Interviewer: The target is a protein adenylyltransferase from Methanomicrobiales, or possibly one domain of it, and the binder is a nanobody.

Target sequence: MAGTYKSIREEILEKLDANLPYIQQHFGIESIGIFGSVSRGEDTADSDIDVLISFSAGQATLSNLVNLGDYLEELFGRKVDLVTERALSSYIRQDVMSEVIRV

Starting nanobody: QVQLQESGGGLVQAGGSLRLSCAAAGRTESIKAMGWFRQAPGKEREFVGTMRWGSGRTYYADSVKGRFIISRDNAKNTVYLQMNSLKPEDTAVYYCAALVLLGTDDEEKDYWGQGTQVTVSS

In silico complex, binder last:
């Protein structure tokens, strides 16, 4: 089976879409999407999933961040790197925004 | 009940370093995570980095990745934020936060410190 890995991109997008209302309501999320290798379909079996989020006003709390991370890792079965839109550096913001796929 | 006390803020030149500390006191046996947020004037509070207390797993904001390091001292119930290669854009009030489990009903509560000012001059 070496070299037969299939990108998890479509699976991830389906799972996000199916759970979006719950994610938004339960963790105070305004928007959520993927970027990086998974969004480009270039991921490998070892890739973490890069997730871009924005919190609704007043919802940027430690509980929401930690619990969303736990939830997504369980949902995807993979490690997740959460990145908030407000925390993107100016050098990578354009590249991230050009490739992000939001649900 | 958990009380958080931050220390280590101050004025530093760009390129410099600071180390923030946050000591937790009170009913600390149920801490699930601790972390750091920051708020610049006129902006909403933003995530900087967090650490799960059990596993030690960390998350960092992209803008600080590779420059800031979270560590802890379990014996002192203290989390640290080592801030290296500081930039004027890092100027903010830095808040420590703790996520604490409350009792048997799976209730959770965020506790926040009062904040410590970090000012990075060019």
């Amino acid at each position: 089976m070496a070299g037969t890995y299939k990108s998890i991109r479509e699976e991830i997008l389906e799972k996000l879409d199916a759970n979006l209302p719950y994610i938004q309501q339960h963790f105070g999320i305004e928007s959520i999407g993927i970027f990086g290798s998974v969004s480009r379909g270039e991921d490998t079996a070892d890739s973490d999933i890069d997730v871009l989020i924005s919190f609704s006003a007043g919802q940027a709390t430690l509980s929401n961040l930690v619990n969303l991370g736990d939830y997504l890792e369980e949902l995807f079965g993979r490690k997740v790197d959460l990145v908030t839109e407000r925390a993107l550096s100016s050098y990578i913001r354009q590249d991230v925004m050009s490739e992000v796929i939001r649900v | 009940q958990v009380q958080l006390q931050e220390s280590g803020g101050g004025l530093v030149q760009a390129g410099g370093s600071l180390r923030l500390s946050c000591a937790a006191a009170g009913r600390t046996e149920s801490i699930k995570a601790m972390g750091w947020f920051r708020q610049a004037p006129g902006k909403e509070r933003e995530f900087v980095g967090t650490m799960r207390w059990g596993s030690g797993r960390t998350y960092y904001a992209d803008s600080v990745k590779g420059r800031f390091i979270i560590s802890r001292d379990n014996a002192k119930n203290t989390v640290y934020l080592q801030m290296n290669s500081l930039k004027p854009e890092d100027t903010a009030v830095y808040y420590c936060a703790a996520l604490v489990l409350l009792g048997t009903d799976d209730e959770e509560k965020d506790y926040w410190g009062q904040g410590t000012q970090v000012t990075v001059s060019s």

Where is the site?

Designer: It covers a helical stretch of the target, including L62, S63, L65, V66, N67 and D70, the preceding loop with A60 and T61, and a patch from R86 to I92. Numbering is sequential along each chain and follows no antibody scheme. All structures and binding effects here are computed predictions, not laboratory measurements.

Interviewer: What does A97->D, in the nanobody's CDR3, do?

Designer: Predicted binding is improved, and this design becomes the parent, the best so far on which new mutations are made. Alanine rests against target L62; aspartate keeps that contact and hydrogen-bonds to its backbone. L62 lies at the start of a helix, where exposed amides probably welcome a carboxylate. Elsewhere, binder F37 and E44 reach target A60 and A57, while binder Y59 loses its hydrogen bond to target E73.

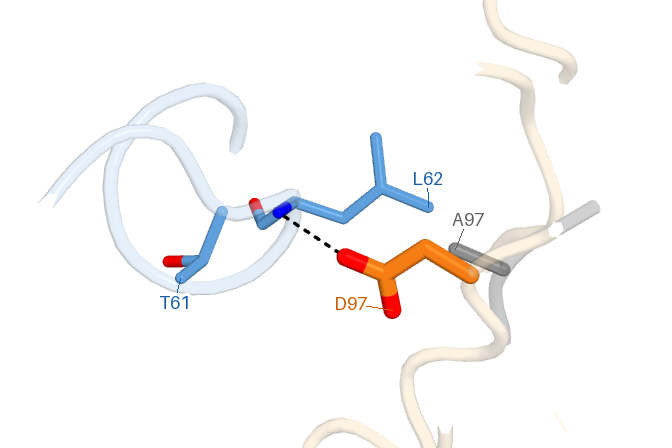
A97->D beside target T61 and L62, with the old side chain gray, the new one orange and target residues blue. Throughout, dashed lines are the polar contacts of just the one model drawn; the text follows the consensus of the predictions, so the two can differ.

Interviewer: And D97->G at that same position?

Designer: It ranks far worse than the parent. Glycine has no side chain to touch target L62 or bond to its backbone, and no reliable complex is predicted.

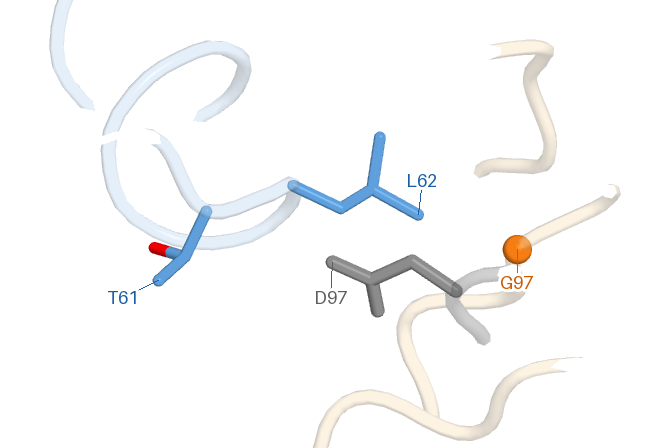
D97->G with target T61 and L62.

Interviewer: What about R52->S in CDR2?

Designer: A large predicted loss. Arginine lies against target V66 and forms a salt bridge with D70. Serine is short and neutral, so it probably supplies neither contact, though the nanobody's placement is uncertain.

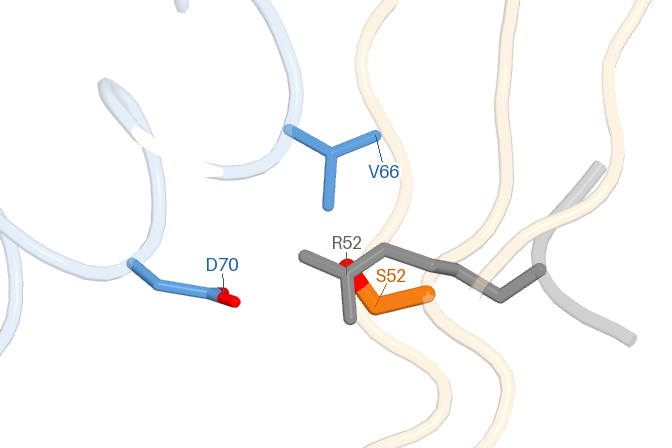
R52->S near target V66 and D70.

Interviewer: How does G35->M in CDR1 fare?

Designer: Predicted affinity decreases sharply. Glycine only grazes target L62, and methionine yields no dependable binding arrangement. A long side chain may fill the space that L62 needs.

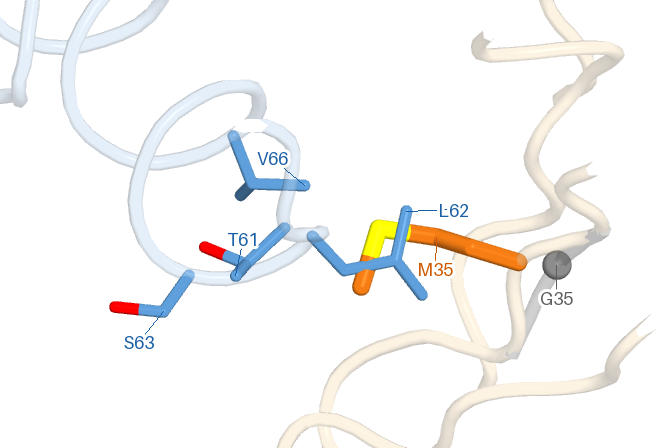
G35->M overlaid on the parent's pose, with target T61, L62, S63 and V66.

Interviewer: What happens with D110->E in CDR3?

Designer: It is a much poorer predicted binder. Aspartate hydrogen-bonds to the backbone of target L62 and S63, whereas glutamate keeps only the L62 bond. Some packing appears elsewhere, but binder F37 loses target A60 and T61. Since the charge is the same, the extra length probably spoils the fit.

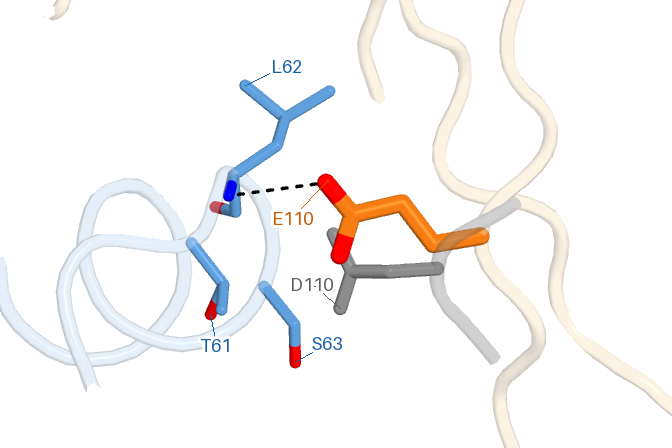
D110->E beside target T61, L62 and S63.

Interviewer: And A33->G in CDR1?

Designer: Predicted binding is greatly reduced. Alanine only brushes target L62 and V66, so its contacts hardly explain why the complex becomes uncertain. Glycine might make the loop too flexible.

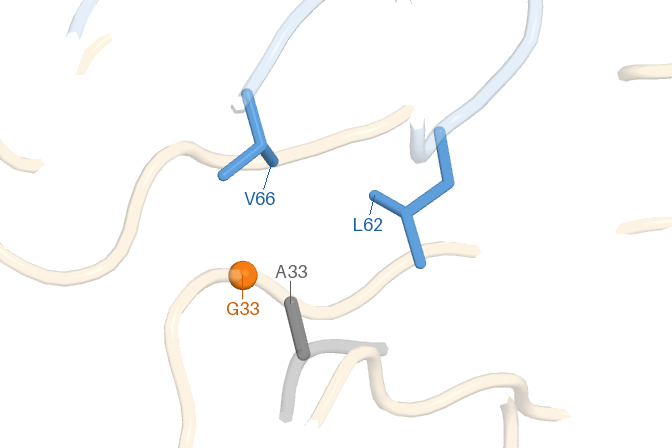
A33->G with target L62 and V66.

Interviewer: What does D97->E give?

Designer: A large predicted loss, with no trustworthy placement. Glutamate keeps the charge, which suggests that the bond to the backbone of target L62 depends on aspartate's shorter reach.

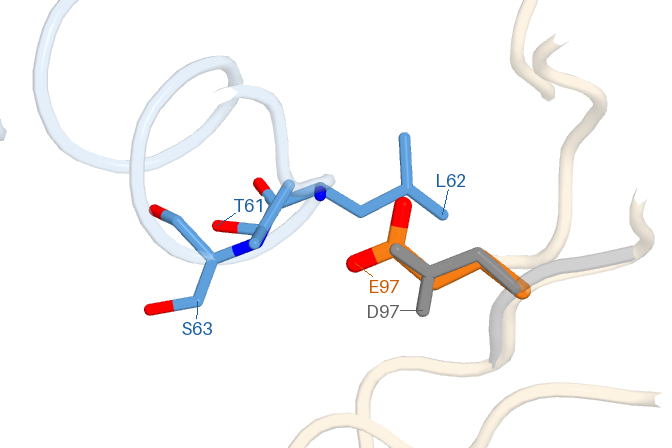
D97->E overlaid on the parent's pose, with target T61, L62 and S63.

Interviewer: How about G35->P?

Designer: That design ranks far worse. Glycine sits just within reach of target L62, and with proline the binding mode is unresolved. Proline restricts the backbone, but as methionine also fares badly, there may simply be little room for a side chain.

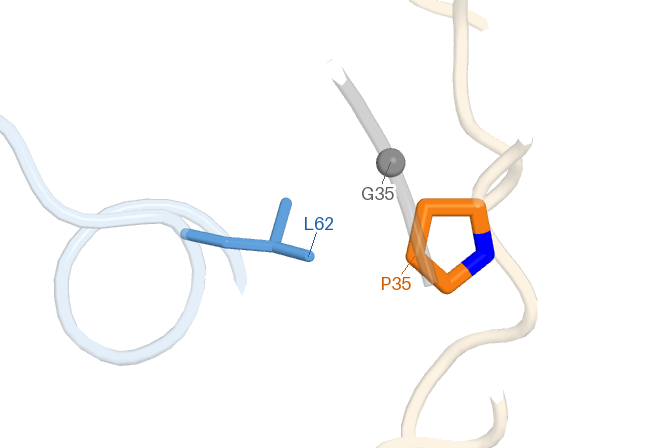
G35->P near target L62.

Interviewer: What comes of R52->H?

Designer: Predicted affinity decreases steeply, and no convincing complex emerges. Histidine is shorter than arginine and mostly neutral, so, like serine, it probably cannot replace the salt bridge to target D70.

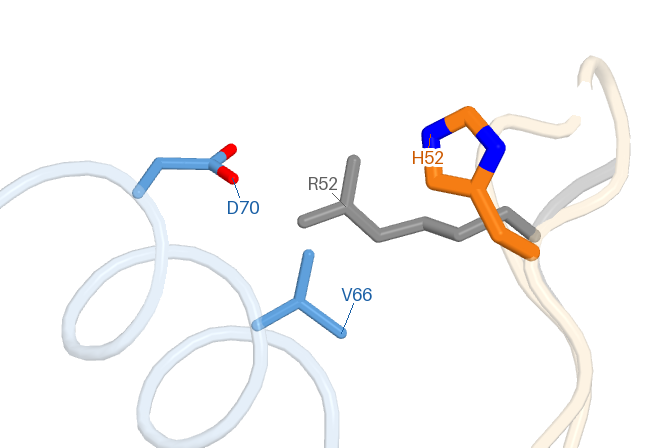
R52->H with target V66 and D70.

Interviewer: And D110->S?

Designer: Predicted binding is much reduced, leaving the new contacts unclear. A hydroxyl seems a poor substitute for the carboxylate that bonds to the backbone of target L62 and S63. Together with the glutamate result, this suggests that both charge and length matter.

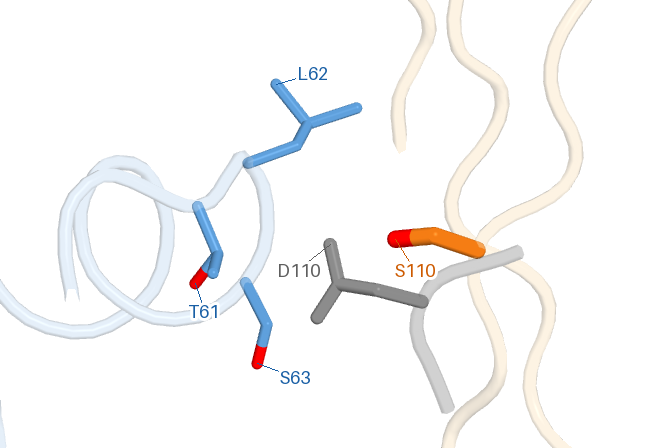
D110->S beside target T61, L62 and S63.

Interviewer: What does L99->T in CDR3 do?

Designer: It ranks far worse. Leucine nestles against target L62, S63 and V66. Threonine touches only S63, hydrogen-bonding to its backbone, while binder E44 gains a salt bridge to target R86. These polar gains apparently cannot repay the lost hydrophobic packing.

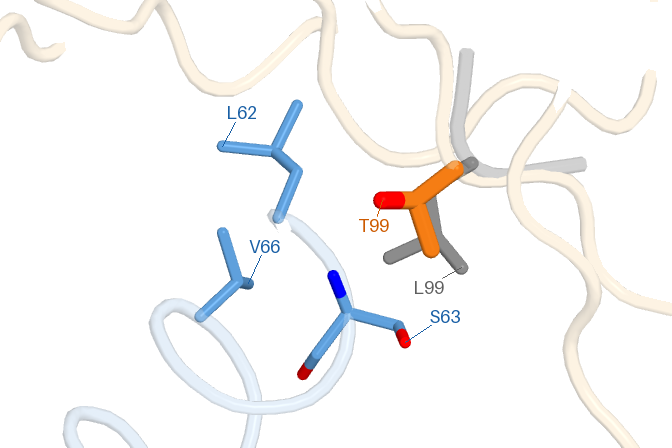
L99->T with target L62, S63 and V66.

Interviewer: And E108->Q, in the same loop?

Designer: Predicted binding is essentially unchanged, so the parent stays. Glutamate hydrogen-bonds to target N67, which glutamine merely skims, and binder D110 adds a hydrogen bond to target S63. Either the N67 bond contributes little or the new one offsets its loss.

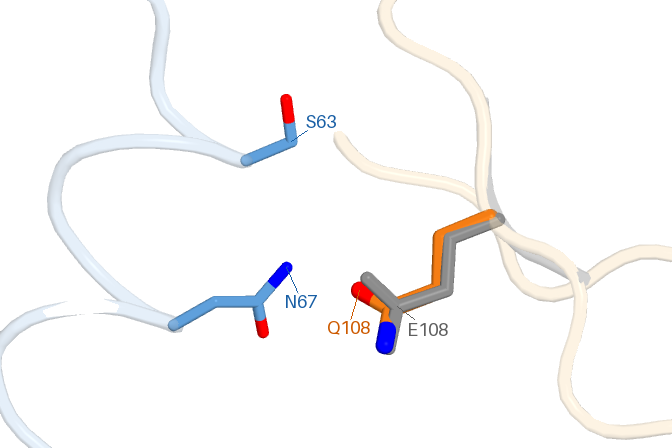
E108->Q near target S63 and N67.

Interviewer: How does L99->H compare?

Designer: It is a far poorer predicted binder, without a reliable position on the target. Histidine, like threonine, is more polar than leucine and differently shaped, which probably suits the hydrophobic surface of target L62 and V66 badly.

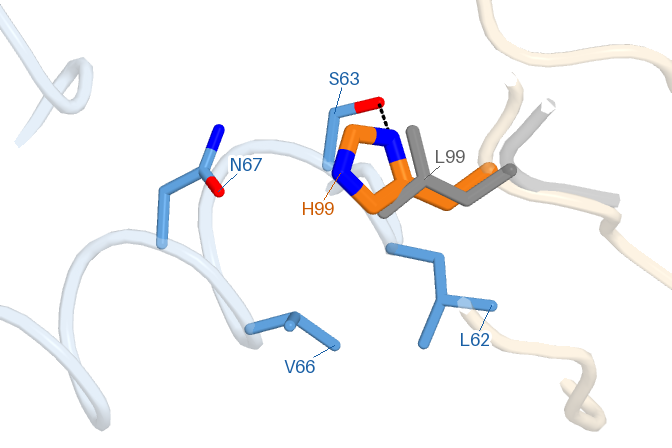
L99->H with target L62, S63, V66 and N67.

Interviewer: What about D97->M?

Designer: The predicted loss is large, and the complex is ill defined. Methionine is bulkier and lacks the carboxylate that bonds to the backbone of target L62. Of the residues tried here, only aspartate seems to combine suitable size and chemistry.

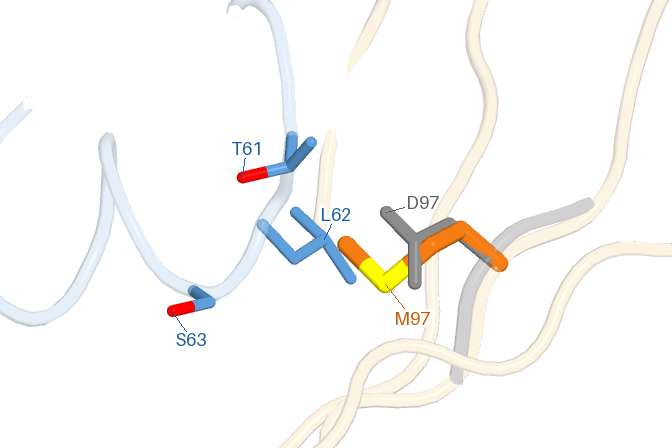
D97->M overlaid on the parent's pose, with target T61, L62 and S63.

Interviewer: What happens with Y59->P in CDR2?

Designer: It ranks better and becomes the parent, carrying D97 along. Neither the previous parent's tyrosine nor the proline touches the target consistently, so contacts don't explain the gain. An effect on the nanobody's own backbone is possible.

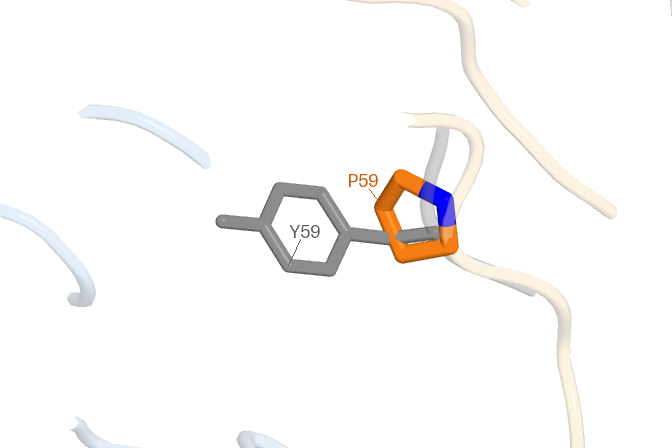
Y59->P, with no target residue close enough to be drawn.

Interviewer: And T50->M, also in CDR2?

Designer: Predicted affinity increases, and the mutation is kept. Threonine touches only target L62, while methionine spreads across L62, L65 and V66. Its flexible, nonpolar chain probably covers this helix face better, even though binder K32 loses its hydrogen bond to target N67 and binder R52 no longer leans on target V66.

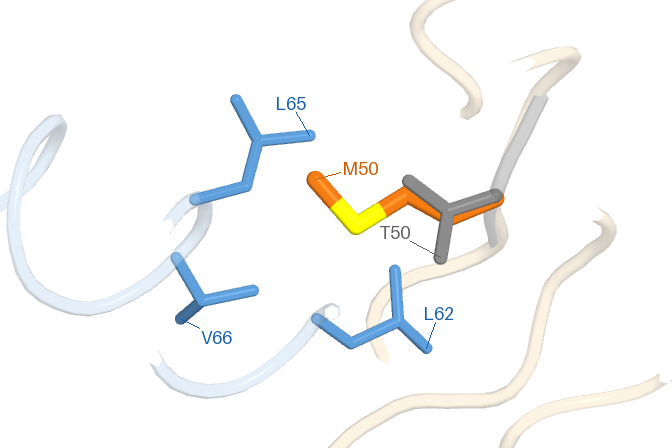
T50->M beside target L62, L65 and V66.

Interviewer: Which design is best overall?

Designer: A97->D/Y59->P/T50->M, which ranks far better than the starting nanobody and has a confidently predicted interface.

Its sequence: QVQLQESGGGLVQAGGSLRLSCAAAGRTESIKAMGWFRQAPGKEREFVGMMRWGSGRTPYADSVKGRFIISRDNAKNTVYLQMNSLKPEDTAVYYCDALVLLGTDDEEKDYWGQGTQVTVSS

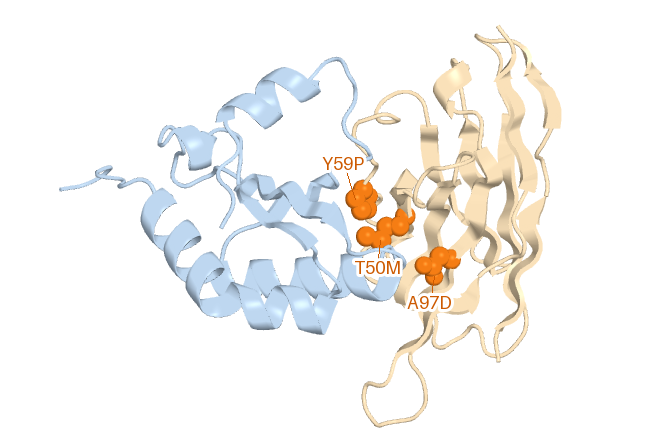
The final complex, with the target pale blue, the binder pale orange and side chains that differ from the start as orange spheres.

Interviewer: So what does this target want from a binder?

Designer: The predictions favor short carboxylates, binder D97 and D110, facing the backbone where the target's helix begins at L62 and S63. They favor sizeable nonpolar side chains, binder M50 and L99, over the patch formed by target L62, L65 and V66, and a long positive one, binder R52, opposite target D70. Binder P59 is favored for unclear reasons, and position 108 accepts glutamate or glutamine.

The modelled interface also uses the framework, although no mutation tests it: binder F37 and F47 meet the region around target L62, and binder D62 and S63 meet the stretch from target A87 to I92.

On the binder, the predictions argue against lengthening either key aspartate or removing its charge, putting polar residues at 99, placing shorter, neutral ones at 52, adding bulk at G35, or trimming A33 to glycine.